Interviewer: We start with a nanobody against the flagellar protein FliL.

The target sequence is: MRRFALWSTAVLTLWFSTLVQAAEAPDDLLQYIDLKPSFVLNVQSASGKMRYAKIDAAIKVKTRSAAALVEQHMPYVRNIMVMLLSATPGDKLRSVQGREEVRLEALKRIQDFFKKEENRPVADDLLFTAFVVQ

The starting nanobody is: QVQLQESGGGLVQAGGSLRLSCAASGNLSSYSDYGWYRQAPGKEREFVASIAEGVPDWYADSVKGRFTISRDNAKNTVYLQMNSLKPEDTAVYYCAVIQLIRGDQGMFLVYWGQGTQVTVSS

Folding the sequences together gives this model.
Amino acid sequence: MRRFALWSTAVLTLWFSTLVQAAEAPDDLLQYIDLKPSFVLNVQSASGKMRYAKIDAAIKVKTRSAAALVEQHMPYVRNIMVMLLSATPGDKLRSVQGREEVRLEALKRIQDFFKKEENRPVADDLLFTAFVVQ
Amino acid sequence: QVQLQESGGGLVQAGGSLRLSCAASGNLSSYSDYGWYRQAPGKEREFVASIAEGVPDWYADSVKGRFTISRDNAKNTVYLQMNSLKPEDTAVYYCAVIQLIRGDQGMFLVYWGQGTQVTVSS
């Protein structure tokens, strides 16, 4: 009856798995999120002739969380663009001032959507990265 | 080709209601989105409401809570229920069909109706 032979030598060989916490990327990350695919639509000119526009756009975001929200809500963001571009007269889309007005309105509508859904604007800017009217 | 016929416009007193209808016909795809737009005298055409599959209905801030867009796919008809009308709502109301042509190029086609007059008297 002797239960005391092994108390002092087995305690410190346990594997210390330090959890290597994966470094989270900083939330501050400037990105451009492409609104893919292009927007290709028929537009009317003042002469009544049908033209086509092909527009590429991107949203500027400043954080990883904002980028994820844009991707998550992409169908709504694209629908905002579709509805805005569909309402825009072709002559407005052909002018430098008209394109700038459309760009600012698109940004406002996208920000208003995100203010409602996420309590913040999310989008920092909207850019037209290609804009062709033929 | 797609043809659109708006109806249901007219003269109404402030605080009243109207229901606009837009019947679409022709070569409609099964993936058609609808929008209501309006144009007051001397102003640009402005967005009012939209209905599209897979996204929430969207409204201009000026009409939220007063206007409701809906659709009957069996009839290819979209509606705009307009309540609590104000003189500022006086405009020609246009229906649009947006046909999304899915593919690698992101194409859509826009068709417009002729418009229906809505006049809201004070």

How does it sit?

Designer: All structures and binding effects here are computed, not measured. Numbering runs sequentially along each chain. The binder's CDR3 lies along a target strand, making backbone hydrogen bonds to Val40 and Asn42. CDR2 and the framework cover the target helix bearing Tyr76, Asn79 and Met83, while binder Glu44 forms a salt bridge with target Lys92.

Interviewer: The first step is L109W in CDR3, where leucine rests against target Asn42. Does the variant retain, exceed or fall short of the starting binding?

Designer: It is predicted to exceed it, and becomes the template, our running best. Tryptophan keeps that contact and reaches target Tyr52, so its broad ring probably buries more surface.

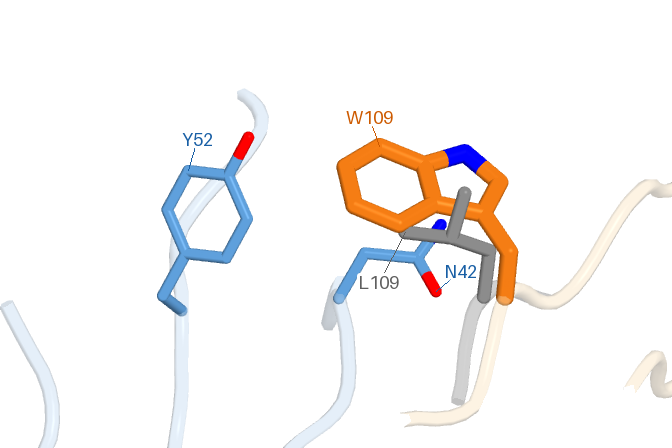
L109W is shown with the old side chain gray, the new one orange, and target Asn42 and Tyr52 blue. Here and below, any dashes link polar atoms that lie close in one sampled model; the text follows the consensus of the predictions, so the two can differ.

Interviewer: In CDR3, Asp104 grazes target Pro37, and Gly106 bonds backbone to backbone with target Val40. Rate D104V+G106H: helps, hurts or neutral?

Designer: It hurts predicted binding, so the template stays. Val104 finds no steady partner. His106 meets target Pro37 and binder Met107 gains target Tyr52, but position 106 loses its backbone bond, which may outweigh both gains.

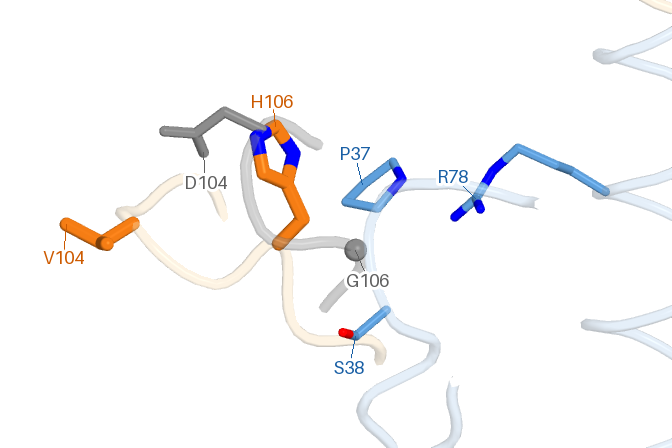
D104V+G106H is shown with target Pro37, Ser38 and Arg78.

Interviewer: S50G+G106N replaces that same glycine and CDR2's Ser50, which lies against target Met83. Can I order it without worrying about losing binding?

Designer: No, predicted binding drops sharply, and no reliable pose emerges. Lost helix contact or crowding beside the strand could be responsible.

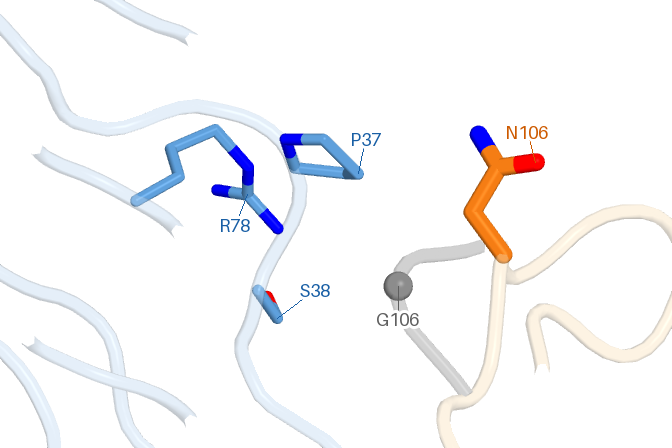
G106N is shown with target Pro37, Ser38 and Arg78.

Interviewer: CDR3's Phe108 bonds to target Val40's backbone and contacts Leu41 and Val82. Binder Val110 bonds to target Asn42 and touches Ser86. True or false: F108V+V110I weakens binding.

Designer: True, it is predicted to become much weaker, with no trustworthy placement. Removing the ring may leave a gap, or isoleucine may crowd its site.

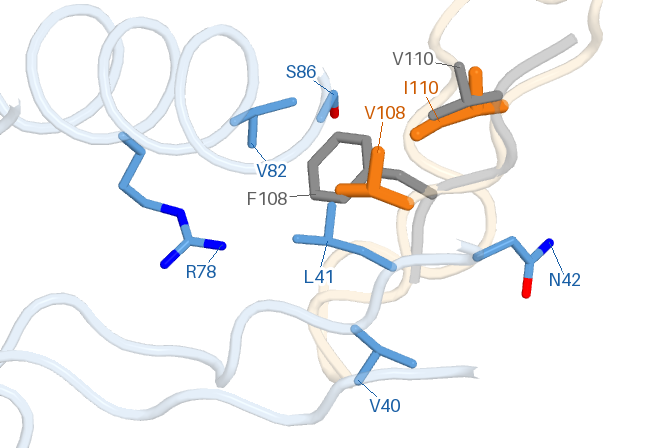
F108V+V110I is shown with target Val40, Leu41, Asn42, Val82 and Ser86.

Interviewer: CDR1's Tyr34 brushes target Met83, and CDR2's Pro56 leans on target Tyr76. Does Y34M+P56T retain, exceed or fall short of the template's binding?

Designer: It falls far short in the prediction. There is no dependable pose, so contacts cannot explain why.

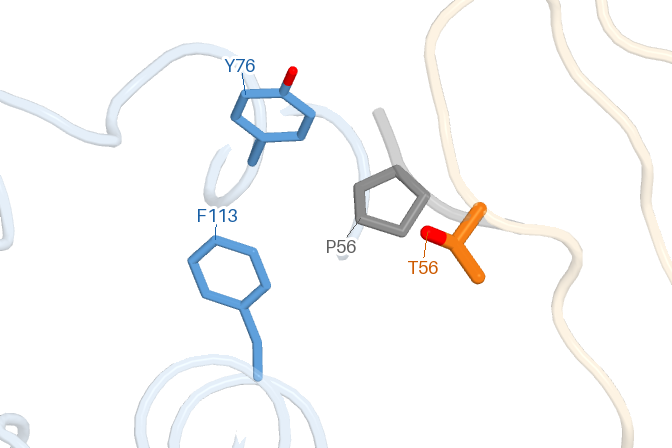
P56T is shown with target Tyr76 and Phe113.

Interviewer: CDR3's Gln105 skims target Pro37, Ser38 and Val40, while binder Phe108 meets target Val40, Leu41 and Val82. Does Q105I+F108Y help, hurt or change nothing?

Designer: It helps predicted binding, and both replacements join the template. Ile105 skims the same residues, and Tyr108 keeps the backbone bond and target Val82 but loses Leu41. These contacts don't explain the gain.

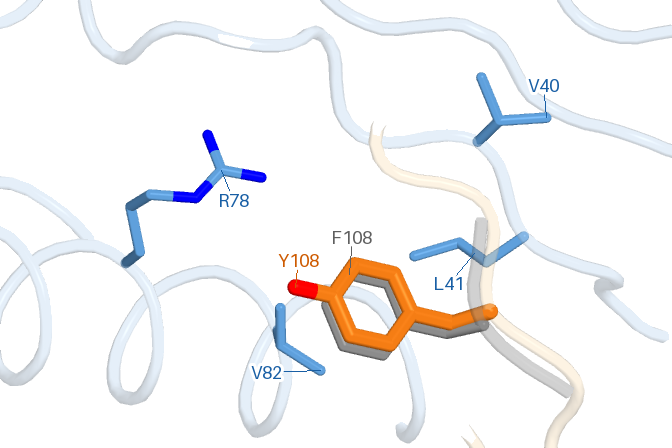
F108Y is shown with target Val40, Leu41, Arg78 and Val82.

Interviewer: D104G+Y108W replaces that tyrosine, on target Val40 and Val82, and the aspartate grazing target Pro37. Can I order it without risking binding?

Designer: No, expect a large drop. The binder has no convincing placement. Tryptophan may be too bulky here, or glycine may loosen the loop.

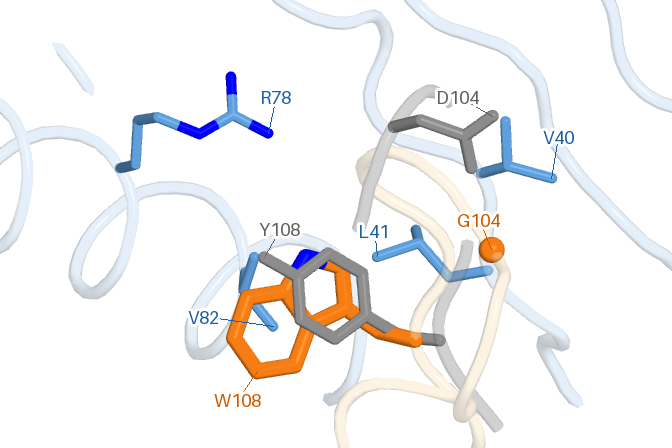
D104G+Y108W is shown with target Val40, Leu41, Arg78 and Val82.

Interviewer: In the template's CDR2, Ala52 and Pro56 only brush target Asn79 and Tyr76, respectively. True or false: A52S+P56S weakens binding.

Designer: False, it is predicted to bind more strongly, and both carry forward. Ser52 hydrogen-bonds to target Asn79, while Ser56 settles against target Tyr76, bonding through backbone and side chain. Small hydroxyl-bearing residues seem to suit these polar partners, though neither earns the credit alone.

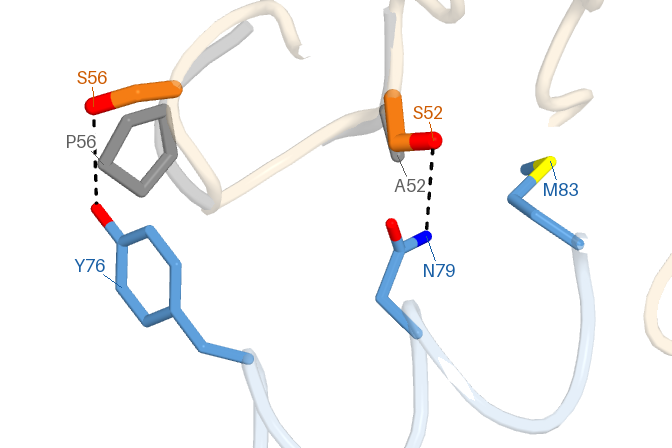
A52S+P56S is shown with target Tyr76, Asn79 and Met83.

Interviewer: S52G+G106A changes the residues bonded to target Asn79 and Val40. Does it retain, exceed or fall short of the template's binding?

Designer: It is computed to fall far short, without a credible pose. Glycine removes the bonding hydroxyl, and even alanine might disturb the backbone shape at 106.

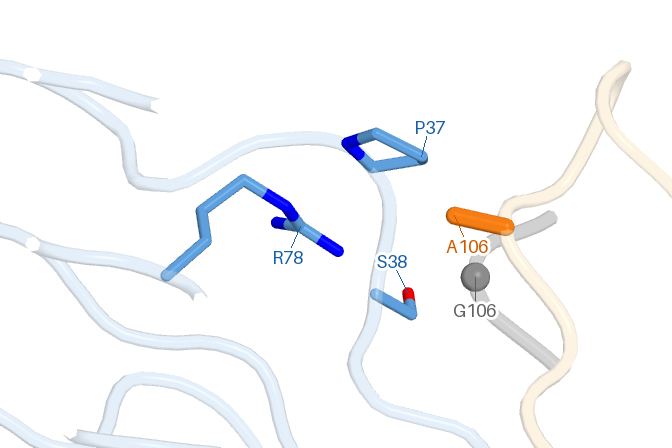
G106A is shown with target Pro37, Ser38 and Arg78.

Interviewer: CDR3's Gly103 just reaches target Pro37. Rate G103A: helps, hurts or neutral?

Designer: Neutral, by prediction, so the template keeps glycine. Alanine makes the same faint contact, suggesting its methyl adds little at the interface's edge.

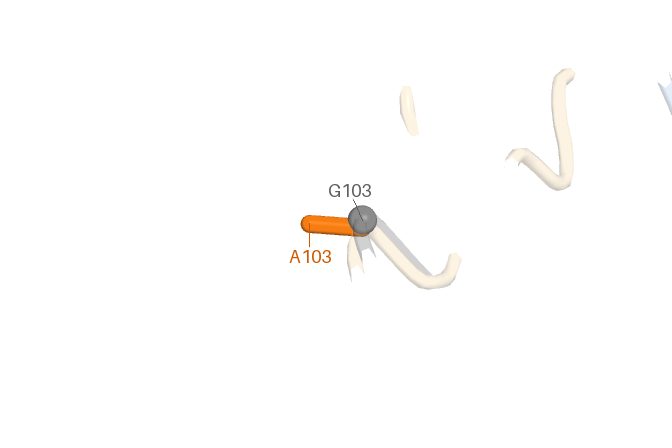
G103A is shown with no target residue near enough to draw.

Interviewer: Binder Val110 bonds through its backbone to target Asn42 and sits against Ser86. Can I order V110F without worrying about binding?

Designer: No, modelled binding drops steeply. Phenylalanine keeps both contacts, but binder Ser56 loses a hydrogen bond to target Tyr76. The larger ring may shift the whole nanobody, disturbing CDR2.

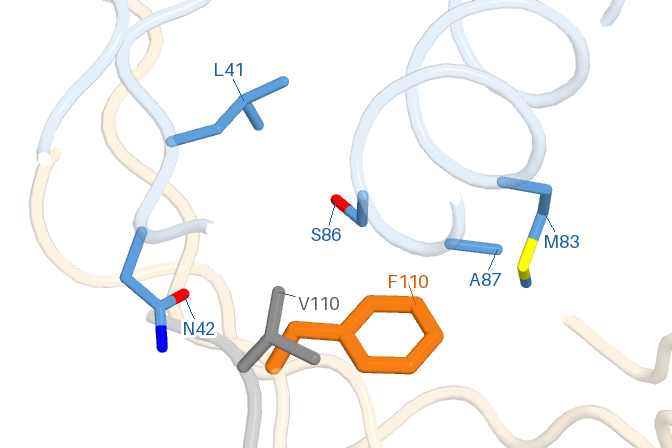
V110F is shown with target Leu41, Asn42, Met83, Ser86 and Ala87.

Interviewer: CDR1's Asp33 contacts target Met83, and CDR3's Trp109 contacts target Asn42. True or false: D33V+W109K weakens binding.

Designer: True, it is predicted to be far weaker, and its placement is uncertain. Losing the previously helpful tryptophan is a plausible cause, but Val33 may contribute.

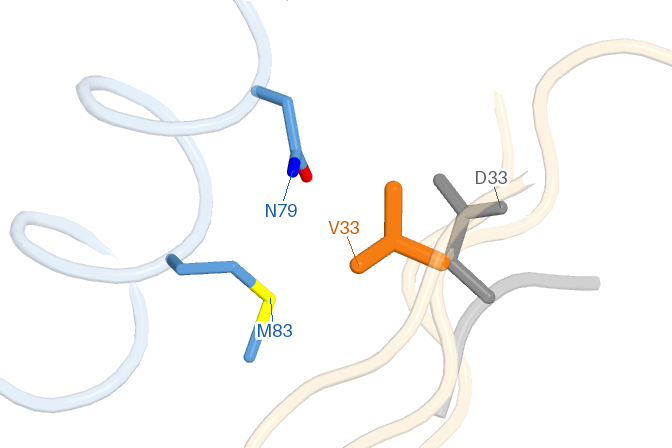
D33V is shown with target Asn79 and Met83.

Interviewer: In CDR3, Ile98 presses on target Met83, and Gly106 bonds to target Val40. Does I98L+G106Y retain, exceed or fall short of the template's binding?

Designer: Predicted binding falls far short, with no reliable arrangement. Every replacement of Gly106 so far accompanies a loss, suggesting that side chains fit poorly there, although each comes with a second change.

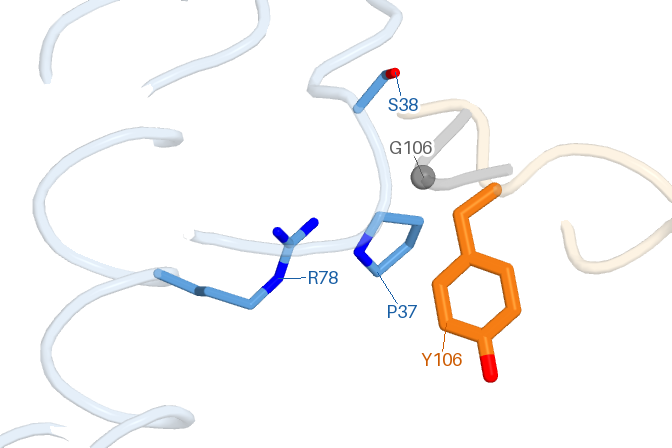
G106Y is shown with target Pro37, Ser38 and Arg78.

Interviewer: CDR2's Trp58 rests on target Phe113. Does W58L help, hurt or change nothing?

Designer: It helps predicted binding and enters the template. Leucine gives up that contact and only grazes target Asn79 and Ile80. Less bulk might let CDR2 seat more comfortably, but the contacts alone don't explain it.

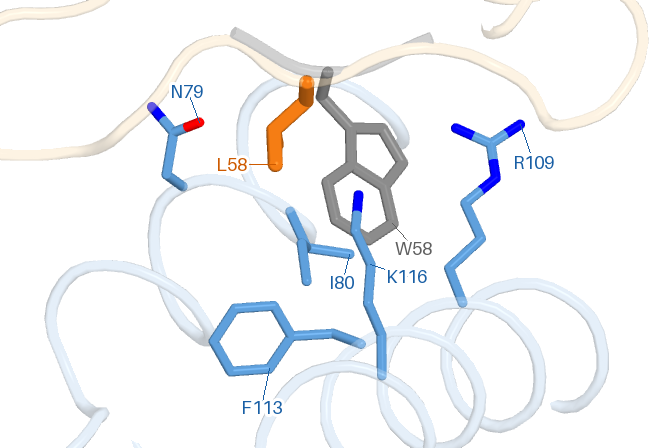
W58L is shown with target Asn79, Ile80, Arg109, Phe113 and Lys116.

Interviewer: CDR2's Val55 nestles against target Pro75, Tyr76 and Asn79, while CDR3's Ile105 skims target Pro37, Ser38 and Val40. Can I order V55T+I105D without losing binding?

Designer: No, binding is expected to drop. Thr55 keeps target Pro75 and Tyr76 but loses Asn79, and Asp105 skims as before. Both add polar groups, which may shed water without gaining bonds in return.

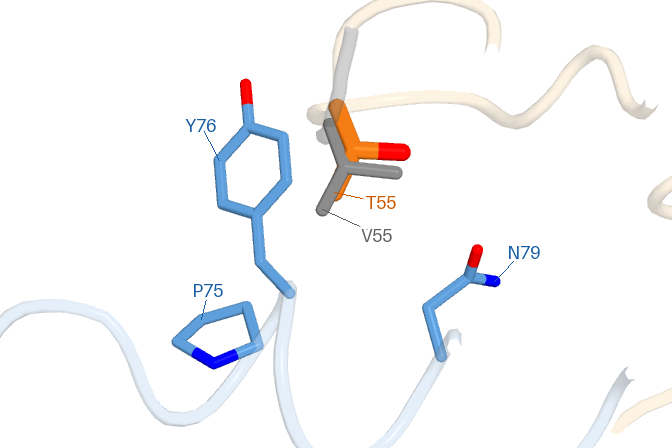
V55T is shown with target Pro75, Tyr76 and Asn79.

Interviewer: Which design is best overall?

Designer: The one carrying A52S+P56S+W58L+Q105I+F108Y+W109's original replacement, L109W. Its predicted binding is far better than the start's, and its interface is confidently modelled.

Its sequence is: QVQLQESGGGLVQAGGSLRLSCAASGNLSSYSDYGWYRQAPGKEREFVASISEGVSDLYADSVKGRFTISRDNAKNTVYLQMNSLKPEDTAVYYCAVIQLIRGDIGMYWVYWGQGTQVTVSS

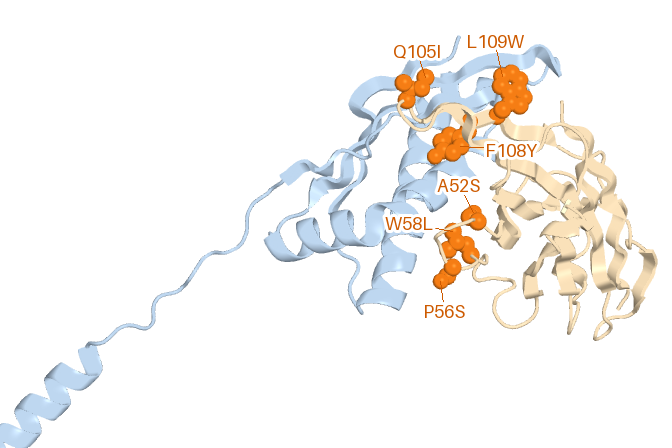
The final complex is shown with the target pale blue, the binder pale orange, and side chains changed from the start as orange spheres.

Interviewer: What does this target want from a binder?

Designer: The predictions favor a CDR3 whose backbone bonds to target Val40 and Asn42, with glycine at binder position 106, a single aromatic ring at 108, tryptophan at 109 and compact valine at 110. In CDR2, they favor serines at 52 and 56 for target Asn79 and Tyr76, nonpolar valine at 55, and leucine over tryptophan at 58. Binder Phe47, Ser50 and Ile98 surround target Met83, and binder Tyr37 bonds to its backbone, though their individual contributions are untested.

The clearest thing to avoid is a bulky ring at binder position 110. Paired replacements also argue, less directly, against adding a side chain at 106, greatly resizing 108, putting lysine at 109, or making 55 and 105 polar together.